Engineer: The target is an anaerobic benzoate catabolism transcriptional regulator from Phaeobacter italicus, and the site is its mostly helical C-terminal stretch.

The target sequence is: MPHEIDIYVGTMIRQTRRLRGMSQKQLANEIGIKFQQVQKYEAGANRVSASRLWQIANVLEMPLVELFPAANGPETGPTELSPAETRLLLAYRGCDSAGQNAINRVVEGVNALLPALAE

The starting minibinder, 88 residues long, is: SEAEKLRKVERTANYVIEGLKFWQAKPTKQNIKAAASVIVIALSKLAKKYAERLVRLLKPHLSPQVRAELIAELREDPKNADYVRILQ

Modelled complex:
């Protein structure tokens, strides 16, 4: 049975890799392993050694500590972005400042109204 | 009240329509995707009744490019079938 922390770590690797626009093969090549091993890490099926975690954090340009839940932790496991959220984030990053400002205005206005409309 | 909720749907639509003016004025691939993705996410957070009304309010303001992208993204989840039907 995979440990919940290994599952959390795997999800953080996958999410950050996707946000960097990297494929599993690209990550595997950067750290010198087969992409199937990256698949197992991201699924929480294989434990990741500390040295491997260090390599992964460096390749993903993130602090190692961010792979782990906080000590007093959130209530549940890691939150993974939905496909729609991922597409919006990538589109946001690809827009110029005018397009980004338009996204920010819509999100701010919609979020102010959503609690009344969600049920 | 229900009347208040419908006015809030109209205000939500107005925010989205304002954004559409910016994205559709320069219809780059990124702007088309941004417009569609914002709408998909907004619809996903609303009760179905209000989401359908939002789709109806937005439809006349969608460029062909944004409408096509929006339909494609909505089809990824079968729960969105009614919104796709309204847009077609």
């Amino acid at each position: 049975m995979p440990h919940e922390i290994d599952i959390y770590v795997g999800t953080m690797i996958r999410q950050t890799r996707r946000l960097r626009g990297m494929s599993q093969k690209q990550l595997a090549n950067e750290i010198g392993i087969k992409f199937q091993q990256v698949q197992k890490y991201e699924a929480g099926a294989n434990r990741v050694s500390a040295s491997r975690l260090w390599q992964i954090a460096n390749v993903l340009e993130m602090p190692l500590v961010e792979l782990f839940p906080a000590a007093n932790g959130p209530e549940t496991g890691p939150t993974e972005l939905s496909p729609a959220e991922t597409r919006l984030l990538l589109a946001y990053r690809g827009c110029d400042s005018a397009g980004q400002n338009a996204i920010n205005r819509v999100v701010e206005g919609v979020n102010a109204l959503l609690p009344a409309l969600a049920e | 009240s229900e009347a208040e909720k419908l006015r809030k749907v109209e205000r939500t639509a107005n925010y989205v329509i304002e954004g559409l003016k910016f994205w559709q004025a320069k219809p780059t691939k990124q702007n088309i995707k941004a417009a569609a993705s914002v709408i998909v996410i907004a619809l996903s957070k609303l009760a179905k009744k209000y989401a359908e009304r939002l789709v109806r309010l937005l439809k006349p303001h969608l460029s062909p490019q944004v409408r096509a992208e929006l339909i494609a993204e909505l089809r990824e989840d079968p729960k969105n079938a009614d919104y796709v039907r309204i847009l077609q």

Analyst: Every structure and every effect on binding here comes from a computer prediction, not a measurement. Each candidate is built on the best design so far, the incumbent, and compared with it.

Engineer: What comes of asparagine in place of Gln30, in the binder's second helix?

Analyst: It is computed to be favorable and becomes the incumbent. The starting design has no reliable placement, whereas Asn30 rests against target Gly94 and hydrogen-bonds to its backbone. The shorter amide may suit that distance.

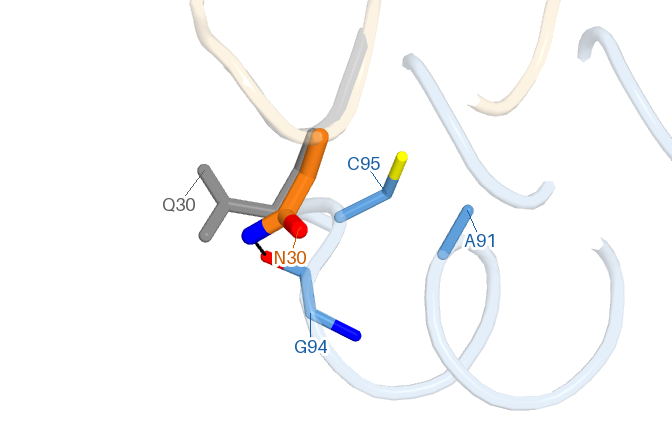
Asparagine (orange) in place of binder Gln30 (gray), with target Ala91, Gly94 and Cys95 (blue). Each close-up shows one of several predicted models, with close polar atoms joined by dashes; the discussion ignores those that don't recur across predictions.

Engineer: And arginine in place of Glu76, in the fourth helix?

Analyst: That candidate is less likely to bind, by the model. Glu76 forms a salt bridge with target Arg87, and with arginine the binder's placement becomes uncertain, plausibly because like charges repel.

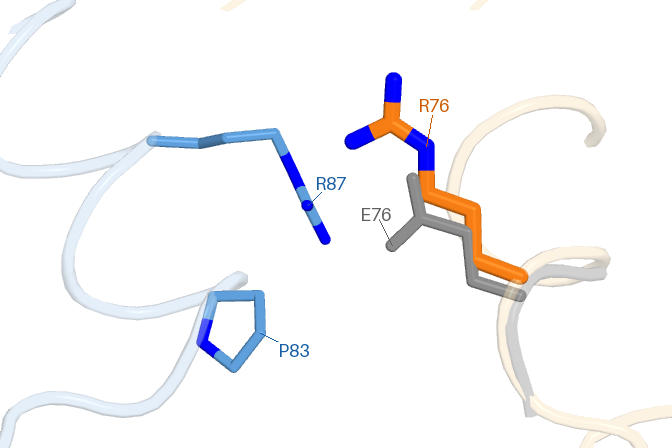
Arginine in place of Glu76, with target Pro83 and Arg87.

Engineer: What about alanine in place of Tyr15, in the first helix?

Analyst: The mutation is computed to be unfavorable. Tyr15 lies against target Gly109 and Leu113, a surface alanine is probably too small to cover, and no dependable complex emerges.

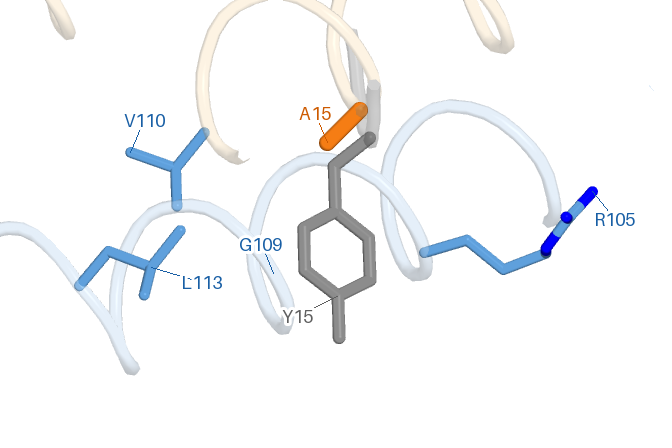
Alanine in place of Tyr15, with target Gly109, Val110 and Leu113.

Engineer: Methionine in place of Lys5, earlier in that helix?

Analyst: By the model, binding is less likely. Lys5 touches target Leu117, which might seem to suit methionine, yet the docking becomes uncertain. That contact doesn't explain the loss.

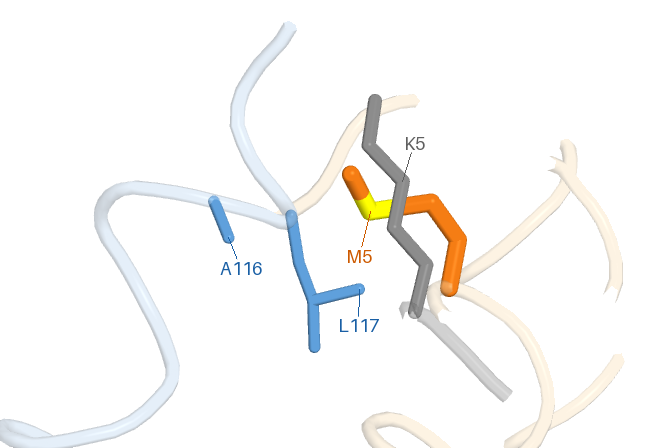
Methionine in place of Lys5, with target Ala116 and Leu117.

Engineer: How does leucine in place of Val38 fare, in the second helix?

Analyst: It is more likely to bind, by the model, and is carried forward. Valine contacts target Leu88, while leucine reaches target Val106. The extra length seems to suit this hydrophobic patch.

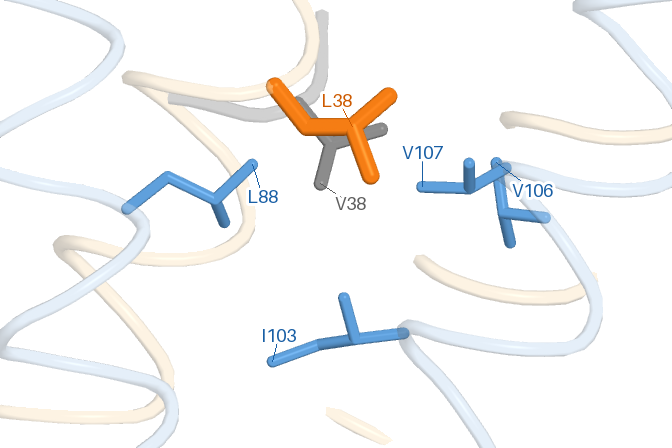
Leucine in place of Val38, with target Leu88 and Val106.

Engineer: And tyrosine in place of Lys5?

Analyst: That is computed to be strongly unfavorable. Lysine's contact with target Leu117 gives way to an unsettled arrangement. Both tyrosine and methionine remove a positive charge, which may matter here.

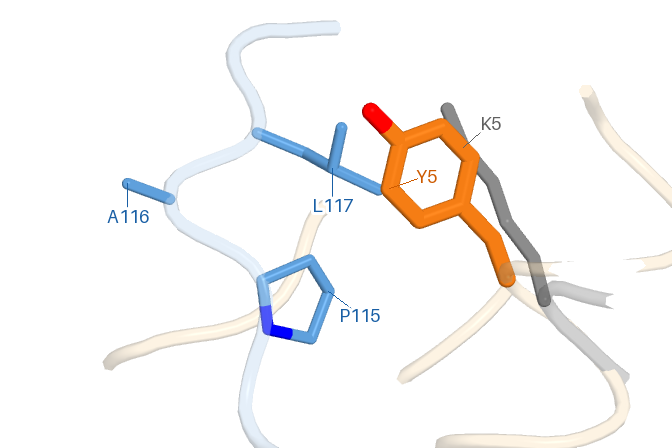
Tyrosine in place of Lys5, with target Pro115, Ala116 and Leu117.

Engineer: What of isoleucine in place of Ala42, in the second helix?

Analyst: The model makes this candidate far more likely to bind, so it is the new incumbent. Alanine only grazes target Leu114, while isoleucine brushes target Val106, Val110 and Leu114. Binder Leu38 gains target Leu88, though binder Trp23 and Leu46 lose target Val106 and Leu114, respectively. Isoleucine may fill a hydrophobic gap, but such light contacts hardly explain so large a gain.

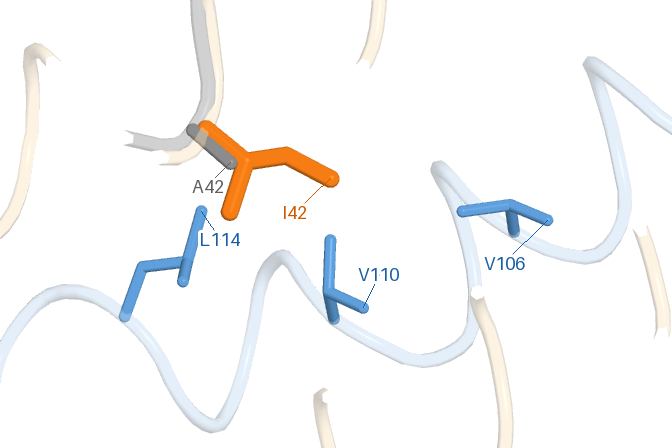
Isoleucine in place of Ala42, with target Val106, Val110 and Leu114.

Engineer: Methionine in place of Leu46, in the following loop?

Analyst: It is computed to be about neutral, so leucine stays. Both touch target Leu117, and methionine adds target Leu114 without evident benefit.

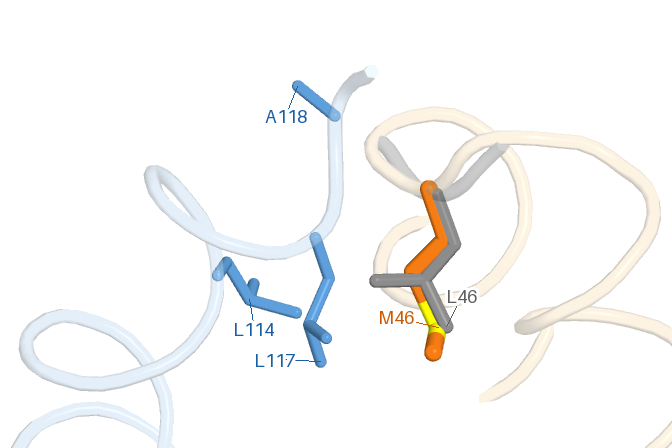
Methionine in place of Leu46, with target Leu114 and Leu117.

Engineer: Suppose arginine in place of Tyr50, in the third helix, comes with aspartate in place of Glu73, in the fourth?

Analyst: Binding is about as likely as before, by the model, and the pair is not kept. Arg50 retains tyrosine's contact with target Leu117 and adds hydrogen bonds to the target backbone at Leu117 and Glu119. Asp73 preserves the salt bridge with target Arg87.

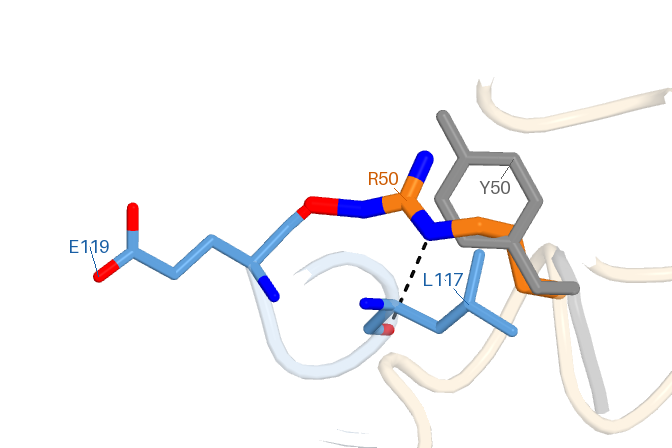
Arginine in place of Tyr50, with target Leu117 and Glu119.

Engineer: Phenylalanine in place of Lys33 and methionine in place of Lys45, both in the second helix?

Analyst: Together they are computed to be roughly neutral, and the incumbent stands. Position 33 still skims target Ala91, and position 45 still meets target Leu114. Binder Ser37 trades target Arg87 for Ala84.

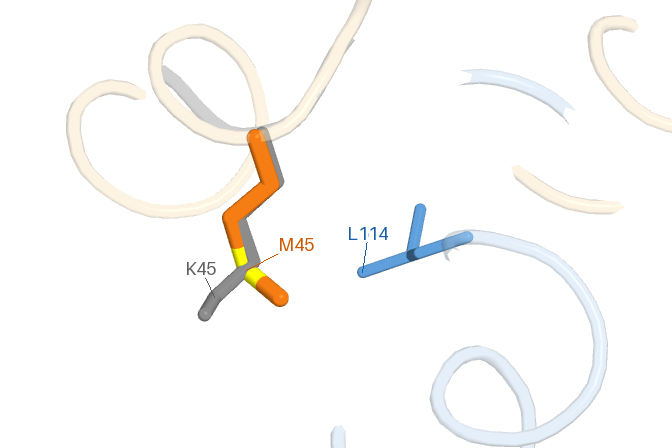
Methionine in place of Lys45, with target Leu114.

Engineer: What does phenylalanine in place of Leu38 do?

Analyst: It leaves the design far less likely to bind, by the model. The ring keeps target Leu88 and Val106 and adds Ile103 and Val107, but perhaps crowds them. Leucine, between valine and phenylalanine in size, appears to fit best.

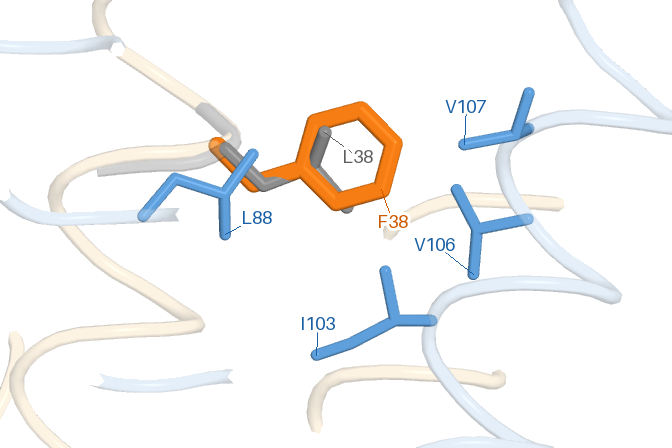
Phenylalanine in place of Leu38, with target Leu88, Ile103, Val106 and Val107.

Engineer: Isoleucine in place of Thr12, in the first helix?

Analyst: The computed effect is negligible, and threonine remains. Isoleucine keeps target Val110 and adds Leu113, while binder Leu46 regains target Leu114. Extra hydrophobic contact evidently need not help.

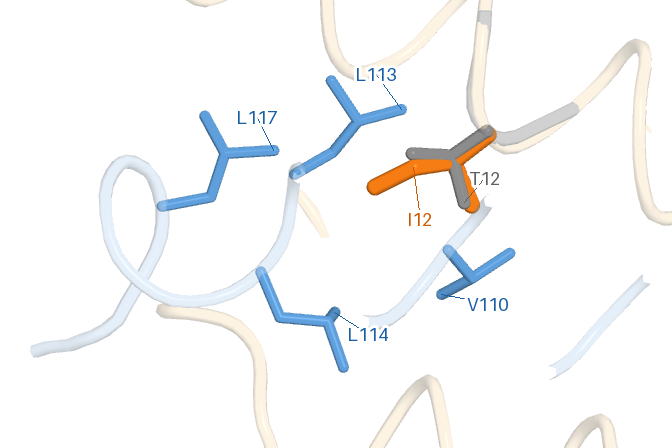
Isoleucine in place of Thr12, with target Val110 and Leu113.

Engineer: How about methionine in place of Asn30 with phenylalanine in place of Ser37, in the second helix?

Analyst: This pair is computed to be highly unfavorable. Methionine still touches target Ala91 and Gly94 but loses the backbone hydrogen bond. Phe37 adds target Ala91 to serine's contacts with Arg87 and Leu88. Binder Trp23 and Leu38 gain interactions, but binder Val40 loses target Ala84, and binder Glu76 its salt bridge. The missing amide or the added bulk could be responsible.

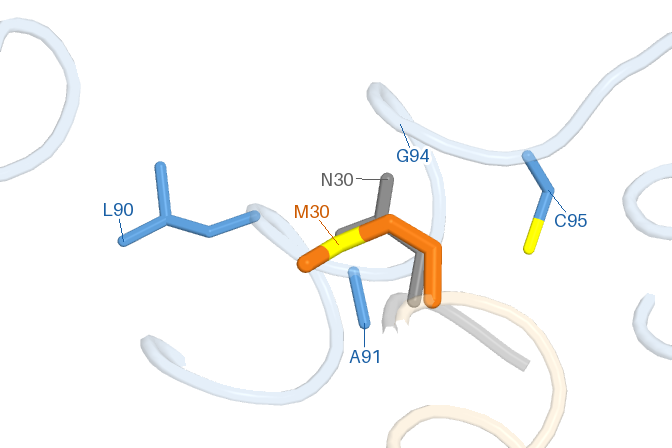
Methionine in place of Asn30, with target Ala91 and Gly94.

Engineer: Tyrosine in place of Glu73?

Analyst: By the model, it is about equally likely to bind, so the incumbent holds. Tyrosine leans on target Arg87 without glutamate's salt bridge, suggesting that this bridge is dispensable.

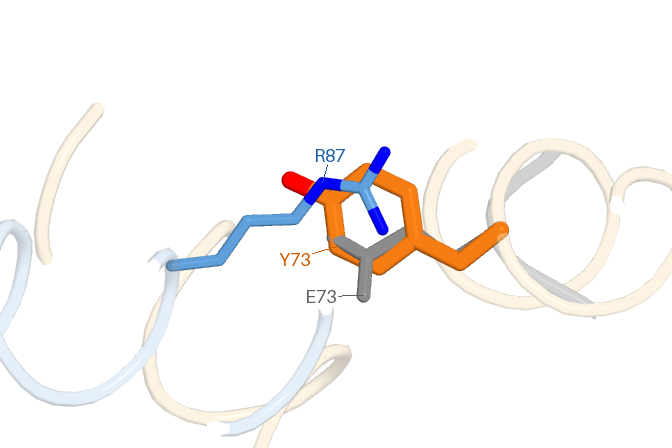
Tyrosine in place of Glu73, with target Arg87.

Engineer: And isoleucine in place of Val16, in the first helix, with valine in place of Leu46?

Analyst: They are computed to make little difference and are set aside. Position 16 stays in faint contact with target Val106, and position 46 stays against target Leu117.

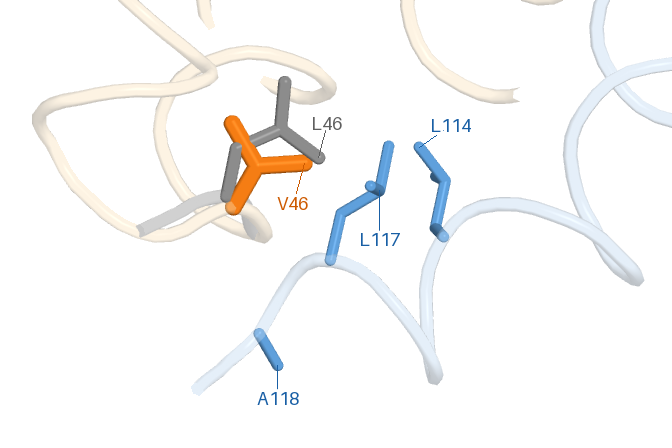
Valine in place of Leu46, with target Leu114 and Leu117.

Engineer: Tryptophan in place of Glu73?

Analyst: This mutation is computed to be unfavorable. It keeps contact with target Arg87 and drops the salt bridge. Tyrosine does the same without penalty, so the larger ring may be the trouble.

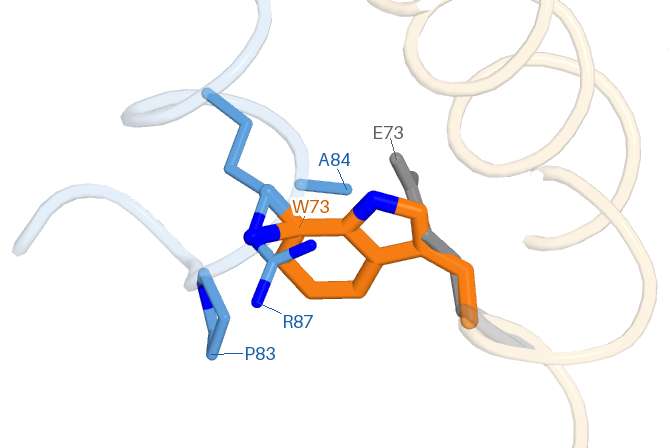
Tryptophan in place of Glu73, with target Pro83, Ala84 and Arg87.

Engineer: What about valine in place of Phe22, in the first helix, with aspartate in place of Glu73?

Analyst: The candidate is more likely to bind, by the model, and takes over as incumbent. Val22 keeps target Ala102 and adds Ala98, Asp73 maintains the bridge to target Arg87, and binder Trp23 gains a hydrogen bond to target Gly99's backbone. Smaller side chains may allow a closer approach, but neither mutation appears alone, so the credit cannot be assigned.

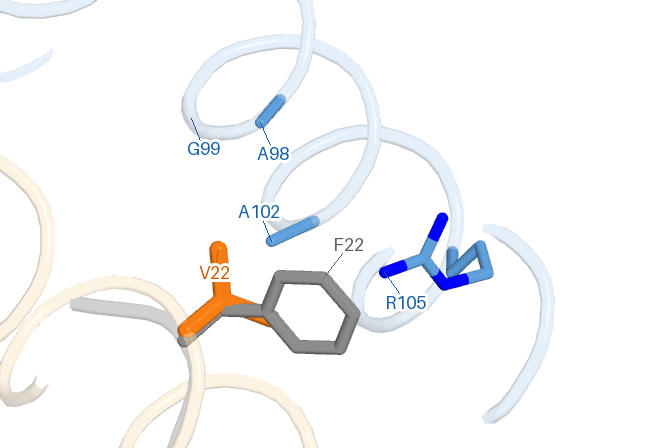
Valine in place of Phe22, with target Ala98, Gly99 and Ala102.

Engineer: Arginine in place of Lys5?

Analyst: It is computed to be essentially neutral, and lysine stays. Arginine also touches target Leu117, and binder Leu46 picks up target Leu114. That tolerance fits a preference for positive charge.

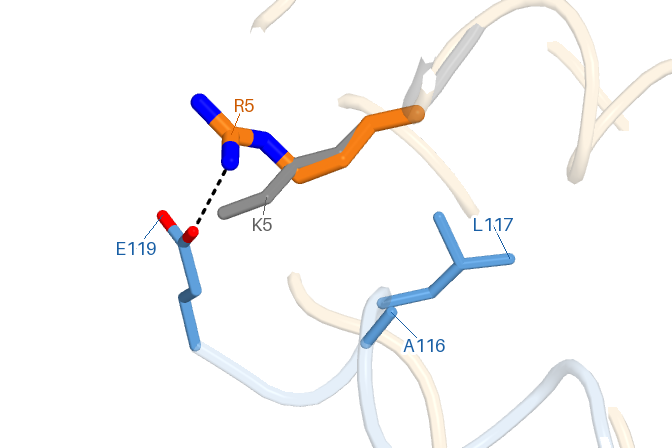
Arginine in place of Lys5, with target Ala116, Leu117 and Glu119.

Engineer: Which design ranks highest overall?

Analyst: The one carrying Val22, Asn30, Leu38, Ile42 and Asp73. By the model, it is far more likely to bind than the start, and its interface is confidently predicted.

Its sequence is: SEAEKLRKVERTANYVIEGLKVWQAKPTKNNIKAAASLIVIILSKLAKKYAERLVRLLKPHLSPQVRAELIADLREDPKNADYVRILQ

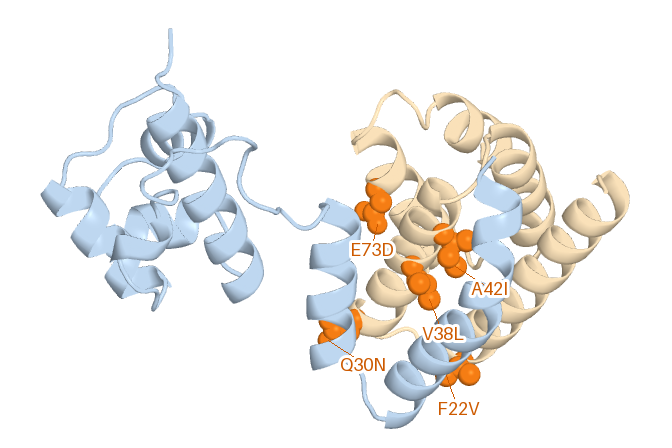
The whole final complex, with the target pale blue, the binder pale orange and side chains that differ from the start as orange spheres.

Engineer: So what does this target want from a binder?

Analyst: The predictions favor a fitted hydrophobic center with polar anchors around it. Binder positions 38 and 42 suit medium aliphatic side chains, leucine against target Leu88 and Val106 and isoleucine against target Val110. Binder Tyr15 lays a ring across target Gly109 and Leu113. Around them, binder Asn30 and Trp23 hydrogen-bond to the target backbone, an acid at binder position 76 pairs with target Arg87, and lysine or arginine suits position 5, beside target Leu117.

On the binder, the predictions disfavor methionine or tyrosine at 5, alanine at 15, phenylalanine at 38, tryptophan at 73, arginine at 76, and Met30 combined with Phe37. They appear to reward matching size and charge more than simply adding contacts.